Biochemist: What is the target, and where is the site?

Structural biologist: It is a phage repressor protein from Sphingomonadales, possibly just one domain. The site is mostly strands and loops, mixing hydrophobic and charged side chains. All structures and binding outcomes here are computed, not measured.

Biochemist: The target sequence is: MEPAAQRAVLEALMAEQGVSFAELSRVIGRNAAYLQQYVRRGSPRELAERDRALLARFFGVAEARLGGREAEGLAEIARLDVRASAGPGRMADDEAARRPGALSQALLRELGVRPAAASMIRVEGDSMEPTLSDGDEILVDRDRREVRGKGGIYVIRLDGALMVKRLRVALGGVEIVSDNPDWPVKVRALRDVEVIGRVAWLGRALL

The starting nanobody, numbered sequentially along its chain, is: DVQLQASGGGSVQAGGSLRLSCVASQNIFGSSSSGWYRQVPGSQRERVALISGSSTKYAGSVEGRFTISRDNAKNSIYLQMNNLKPEDSAVYYCRASALFSYWGQGTQVTVSS

Predicted starting complex, target first:
């Protein structure tokens, strides 16, 4: 939002409430001329975050209306879409029935994960211990499907099954690593491995 | 898609033995936590035996009597059940747990007094 637009919104809010620059400047703990200088002279060019927050609270509006960042919200993260197995089908139905995840939009930005490309899924089993444990919730970035040289943890389809494994580039293909040392490392051709996405975050209840 | 086919169930007198087999359509058992579960009508499925990498775990009620094993060349896991008791009567299901669980169709075990 342009600085002039921010000042115009503030003036409009003041007009609606019938408050003066002096009154409002005192409400936010500034000298009586402060907001008039902001609006009329553009000094300061932008409100300090503290001042913006107090003004937003006073008017009962979001800080974004006064040029602040949009409020940090939660992003709804869909469960990973998978086909049911040929078995009784109960497990695929259970995953589909789980509630969507909720992660902060700030966290997704830090991870560089678009909400639309994000999926959540619960880890089953112990093949990735100690890195991932049974019951962990993992965030899968479906935009990251290329195996990088230093590797990473990925959700893959191998031999018809979805799995969570560490992948590393190797001569002749990709190493498929279970972090639990009870499983041997396997090397498979790249064409045998469908990469669904990279694991970017894990949530674990410790109680 | 991965399919699991369980077999080897049947009727046996108490004290007898049975061997259950579960064959996968794909090589999944070498890459997953796998096991056997059982269910009596009206109850929840309970874990009987688990094989995970080189480790095995058993429910207390079957420890010492049942043995799980895996043959990756045959895409199979097995449950050797010895000294069977009437309380072991149930439908037995095999499971392969990768990112999701894949279940067999079940095989009935009936142990008579």
């Amino acid at each position: 939002m342009e600085p002039a637009a921010q000042r115009a919104v503030l003036e409009a809010l003041m007009a609606e409430q019938g408050v003066s620059f002096a009154e409002l400047s005192r409400v936010i703990g500034r000298n009586a001329a402060y907001l008039q200088q902001y609006v009329r002279r553009g000094s300061p060019r932008e409100l300090a975050e503290r001042d913006r927050a107090l003004l937003a609270r006073f008017f009962g509006v979001a800080e974004a209306r006064l040029g602040g960042r949009e409020a940090e919200g939660l992003a709804e993260i869909a469960r990973l879409d998978v086909r049911a197995s040929a078995g009784p089908g109960r497990m695929a139905d259970d995953e589909a029935a789980r509630r969507p995840g909720a992660l902060s939009q700030a966290l997704l930005r830090e991870l560089g994960v678009r909400p639309a490309a994000a999926s959540m899924i619960r880890v089953e089993g112990d093949s990735m211990e100690p890195t991932l444990s049974d019951g962990d919730e993992i965030l899968v970035d479906r935009d990251r499907r290329e195996v990088r040289g230093k590797g990473g943890i990925y959700v893959i389809r191998l031999d018809g099954a979805l799995m969570v494994k560490r992948l590393r580039v190797a001569l002749g293909g990709v190493e498929i690593v279970s972090d639990n040392p009870d499983w041997p490392v396997k090397v498979r051709a790249l064409r045998d491995v469908e990469v669904i996405g990279r694991v970017a975050w894990l949530g674990r209840a410790l109680l | 898609d991965v399919q699991l086919q369980a077999s080897g169930g049947g009727s046996v007198q108490a004290g007898g033995s049975l061997r259950l087999s579960c064959v996968a359509s794909q090589n999944i058992f070498g890459s997953s936590s796998s096991g056997w579960y059982r269910q009596v009508p009206g109850s929840q499925r309970e874990r009987v035996a688990l094989i995970s990498g080189s480790s095995t775990k058993y429910a207390g009620s079957v420890e010492g009597r049942f043995t799980i094993s895996r043959d990756n060349a045959k895409n199979s896991i097995y449950l050797q059940m010895n000294n069977l008791k009437p309380e072991d009567s149930a439908v037995y299901y095999c499971r392969a747990s990768a990112l999701f669980s894949y279940w067999g169709q079940g095989t009935q075990v009936t142990v008579s007094s």

Round one makes Y102->K in the binder's CDR3. What happens?

Structural biologist: It is predicted to impair binding. Neither the start nor the mutant is placed reliably on the target, so contacts cannot say why. The start remains the parent, our best design so far.

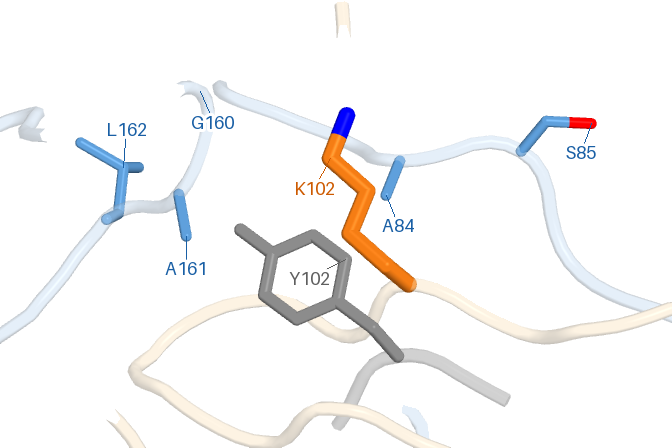
Y102->K near target S85, A161 and L162, with the old side chain gray, the new one orange and target residues blue. Here and below, any dashes link polar atoms that lie close in one sampled model; the discussion ignores those that don't recur across predictions.

Biochemist: What about L99->S with S101->I, also in CDR3?

Structural biologist: That design is expected to be a weaker binder and is dropped. One position loses a hydrophobic side chain and the other gains one, but the pose is still too uncertain to interpret.

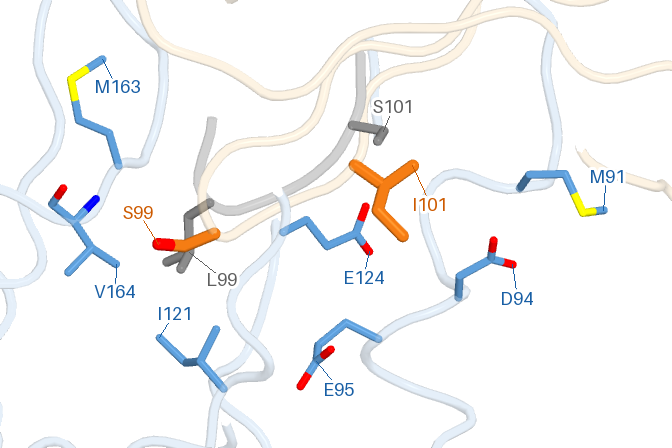
L99->S and S101->I near target M91, I121, E124 and V164.

Biochemist: And S32->D with S33->G in CDR1?

Structural biologist: The pair is predicted to be harmful. It adds charge and flexibility, yet no dependable pose emerges to explain the result. The parent stays.

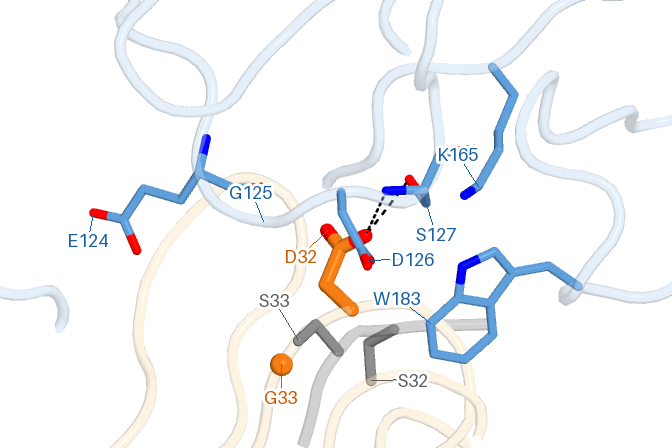
S32->D and S33->G near target D126, S127 and K165.

Biochemist: Round four is G53->W in CDR2.

Structural biologist: This is predicted to improve binding, and it becomes the parent. The nanobody now has a credible pose, with W53 lying against target D182, W183 and P184 and hydrogen bonding to the D182 backbone. Its broad ring probably anchors CDR2 on this loop in a way glycine cannot.

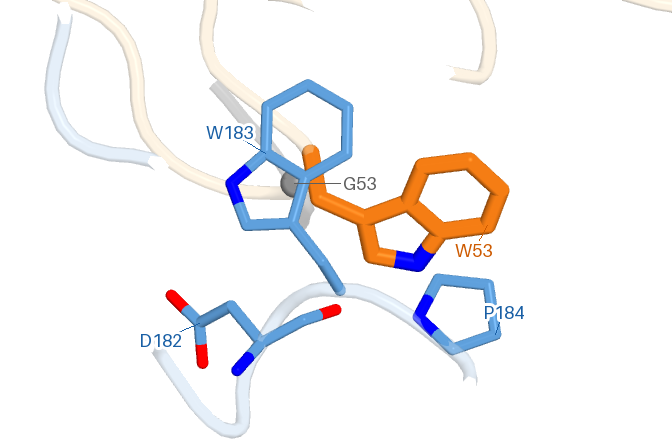
G53->W with target D182, W183 and P184.

Biochemist: What does S33->T do in CDR1?

Structural biologist: It is predicted to be harmless, with no real gain, so serine stays. Both residues hydrogen bond to target D126, and the extra methyl apparently adds little.

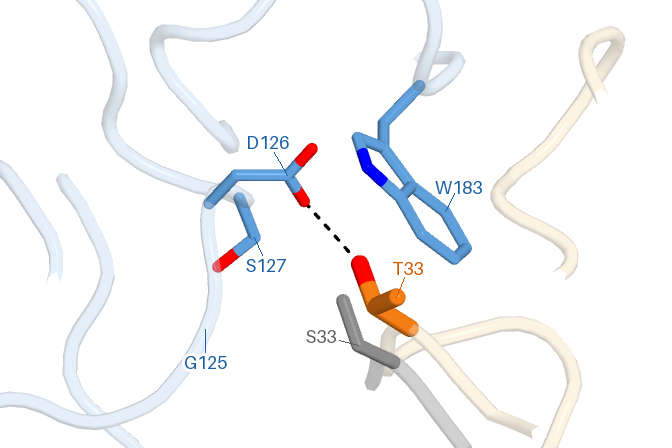
S33->T near target G125, D126 and S127.

Biochemist: Next, G30->D and S31->F, in the same loop?

Structural biologist: The mutant is predicted to bind much more tightly and is the new parent. G30 only grazed target W183 and K186, whereas D30 forms a salt bridge with K186. S31 touched target M163 and hydrogen bonded to K186. F31 gives up that bond but nestles among target L158, M163, K165, I176 and K186, keeping its backbone bond to K165. Charge pairing and hydrophobic burial plausibly both contribute, though their shares cannot be separated.

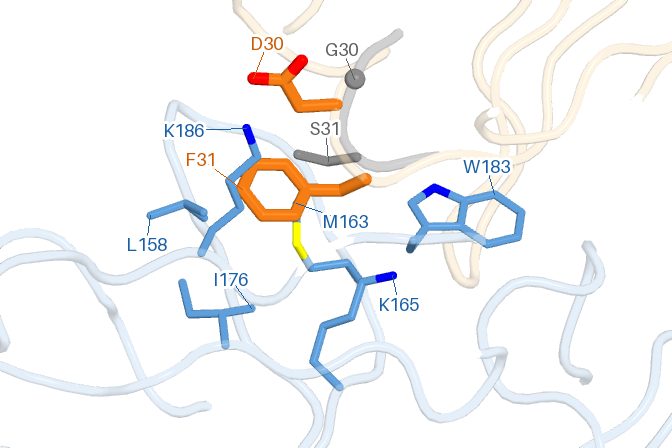
G30->D and S31->F with target L158, M163, I176 and K186.

Biochemist: How does F100->W fare in CDR3?

Structural biologist: Predicted binding is essentially unchanged, and the parent is retained. Both rings touch target V82 and L162, but tryptophan trades target S85, A86 and R90 for M91, A92 and E95. The larger ring seems to exchange contacts without improving the fit.

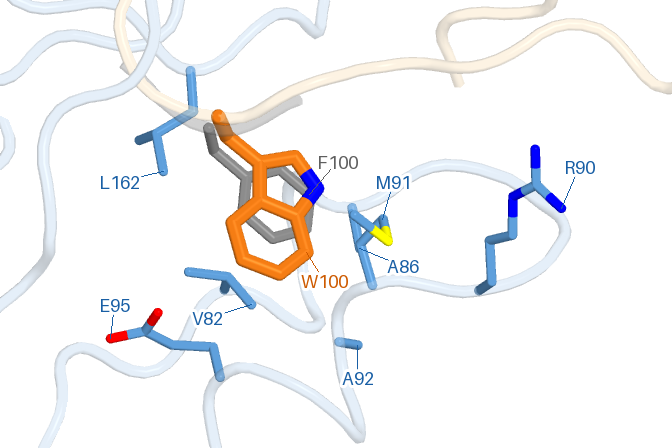
F100->W near target V82, R90, M91 and L162.

Biochemist: Round eight combines F31->Y in CDR1 with S52->Y in CDR2.

Structural biologist: Together they are predicted to destabilize the complex severely, and neither is kept. Y31 retains the phenylalanine's contacts and adds a hydrogen bond to target R188. S52 hydrogen bonded to target D126 and touched W183, while Y52 merely leans on D126. Binder S33 loses its bonds to D126 too, suggesting that the bulky ring disrupts a polar network built from small residues.

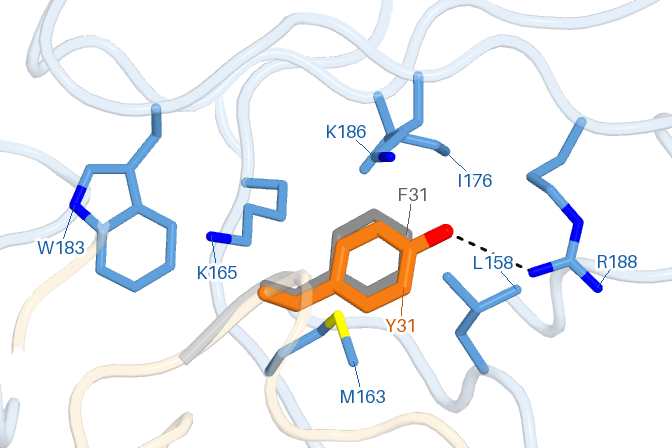
F31->Y near target L158, I176, K186 and R188.

Biochemist: And F31->Y paired with Y102->F in CDR3?

Structural biologist: This is expected to be a weaker binder, so the parent stands. Y31 again reaches target R188, but F102 lacks the hydroxyl with which Y102 bonded to the target's L162 backbone. Binder V2 and I28 also leave target A161. The lost bond may matter, although Y31 is never tested alone and could share the blame.

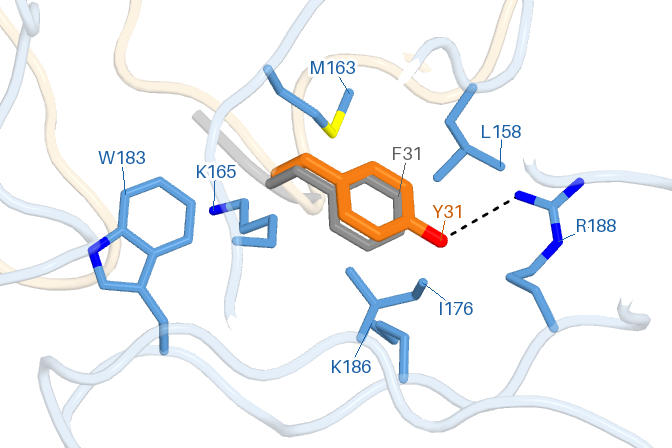
F31->Y with target M163, K165 and R188.

Biochemist: What comes of N27->K in CDR1 with L99->W in CDR3?

Structural biologist: They are predicted to be very harmful and are discarded. The complex no longer has a reliable pose. N27 only brushed target D159, but L99 sat among target I121, V123, V155, L162, M163 and V164, pairing its backbone with E124. Tryptophan overfilling that hydrophobic pocket is the likelier cause, though the lysine cannot be excluded.

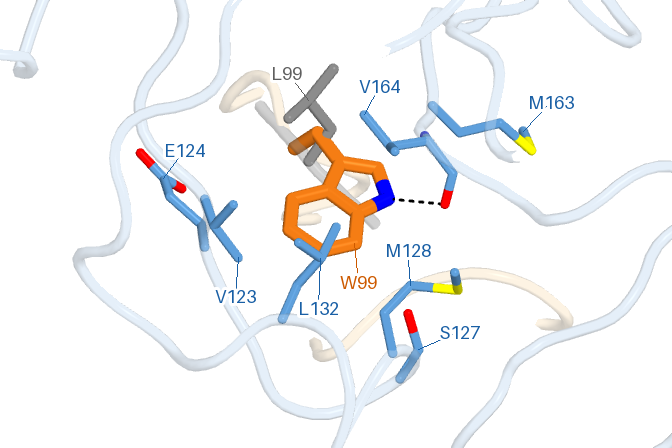
L99->W near target V123, E124, M163 and V164.

Biochemist: Round eleven has I28->M in CDR1 and F100->M in CDR3.

Structural biologist: The predicted effect is neutral, and the parent carries on. M28 touches target A161 as isoleucine did. M100 keeps target V82 and L162 while releasing S85, A86 and R90, which suggests that position 100 can do without a ring.

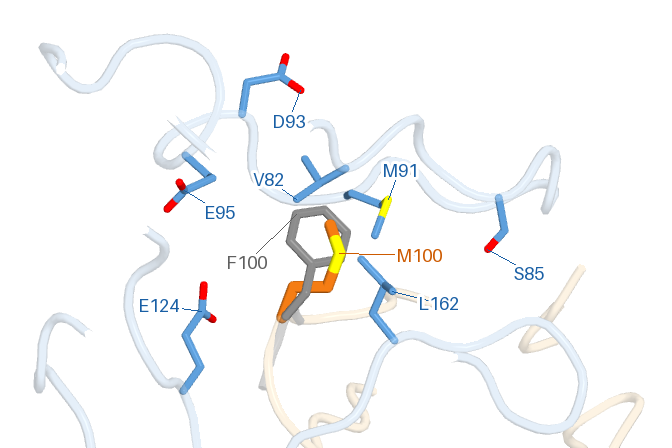
F100->M near target V82, S85 and L162.

Biochemist: What about W53->G in CDR2 with F100->Q in CDR3?

Structural biologist: That design is predicted to bind far more weakly and is set aside. Glycine gives up tryptophan's snug fit on target D182, W183 and P184, and binder S54 loses its backbone bond to D182. Polar Q100 only skims target V82 and L162, where phenylalanine sat firmly. Two hydrophobic anchors appear to loosen at once.

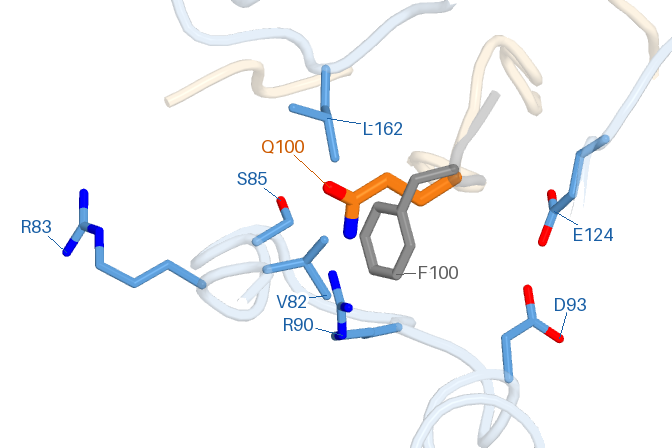
F100->Q near target V82, R90, E124 and L162.

Biochemist: And S55->T in CDR2 with F100->I in CDR3?

Structural biologist: These are predicted to stabilize the complex, and both enter the parent. S55 hardly reached target D182, but T55 hydrogen bonds to it through backbone and side chain. I100 keeps target V82 and L162 and exchanges S85, A86 and R90 for M91 and I121, more hydrophobic surroundings that should suit it. Binder S97 also gains a bond to the target's E124 backbone. Either mutation could supply the benefit.

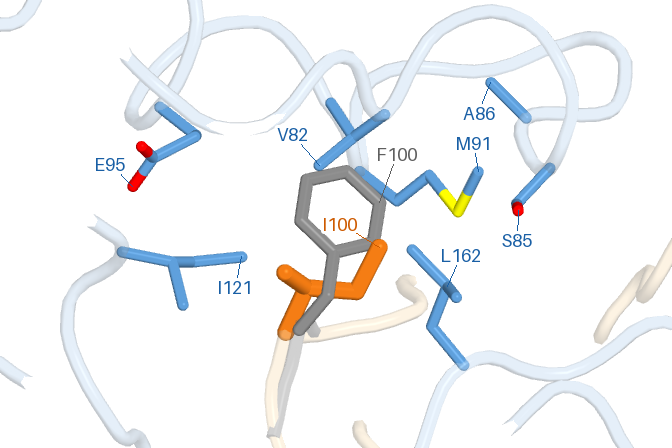
F100->I with target V82, M91, I121 and L162.

Biochemist: Round fourteen makes Q26->R in CDR1 and A98->W in CDR3.

Structural biologist: They are predicted to impair binding greatly, so neither is adopted. Q26 rested against target D159, which R26 scarcely reaches despite its opposite charge. A98 touched target M163 and paired backbones with V164. W98 touches target A161 and M163 but loses that pairing. Binder F31, S52 and W53 lose hydrogen bonds too, as though the ring wedges the partners apart.

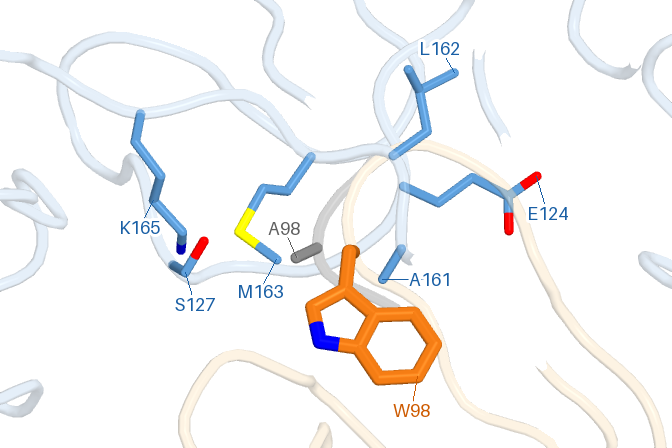
A98->W near target A161, L162 and M163.

Biochemist: What happens with W53->G in CDR2 and I100->F in CDR3?

Structural biologist: A weaker binder is expected, and the parent is unchanged. F100 returns to target S85, A86 and R90, leaving M91 and I121. G53 makes only glancing contact with target D182 and W183, and binder S54 and T55 lose bonds to D182. This fits the idea that W53 steadies its neighbours, though both reversions may cost something.

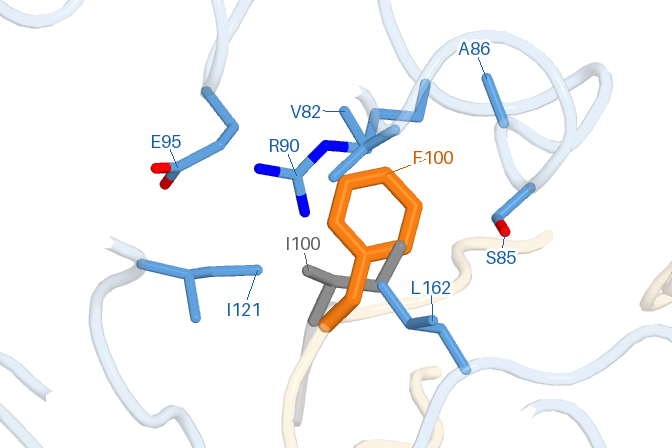
I100->F near target V82, S85, R90 and I121.

Biochemist: Which design is best overall?

Structural biologist: The one from round thirteen, carrying G30->D, S31->F, G53->W, S55->T and F100->I. It is predicted to bind far more tightly than the start, with a confidently modelled interface.

Its sequence is: DVQLQASGGGSVQAGGSLRLSCVASQNIFDFSSSGWYRQVPGSQRERVALISWSTTKYAGSVEGRFTISRDNAKNSIYLQMNNLKPEDSAVYYCRASALISYWGQGTQVTVSS

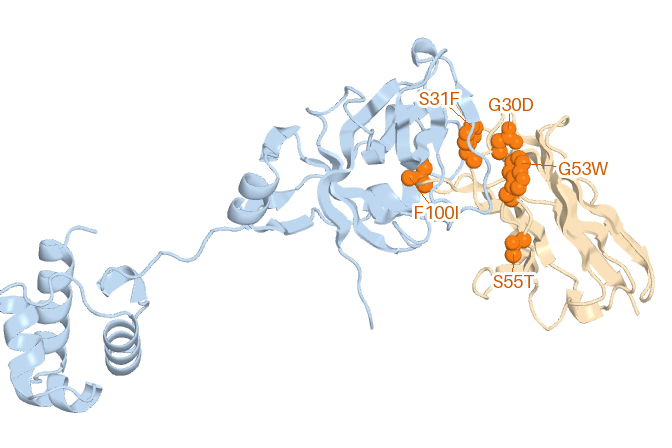
The whole final complex, with the target pale blue, the binder pale orange and side chains that differ from the start as orange spheres.

Biochemist: So what does this target want from a binder?

Structural biologist: The predictions favor hydrophobic anchors supported by polar contacts. In CDR3, small A98 and medium-sized L99 pair backbones with target V164 and E124, while the leucine fills the pocket around target I121, V123 and V155. Position 100 wants a hydrophobic residue against target V82 and L162, with latitude in shape. Binder R95, S97 and S101 engage target E124, and Y102 offers its hydroxyl to the target's L162 backbone.

In CDR1, they favor an acid at 30 facing target K186, phenylalanine at 31 against target L158, M163 and I176, and serine or threonine at 33 for target D126. In CDR2, they favor tryptophan at 53 on the target's D182 to P184 loop, flanked by small hydroxyl residues at 52, 54 and 55.

They argue against glycine at 53 and, less certainly because those mutations came in pairs, against bulky rings at 52, 98 or 99, tyrosine at 31, a polar residue at 100 and removal of the hydroxyl at 102.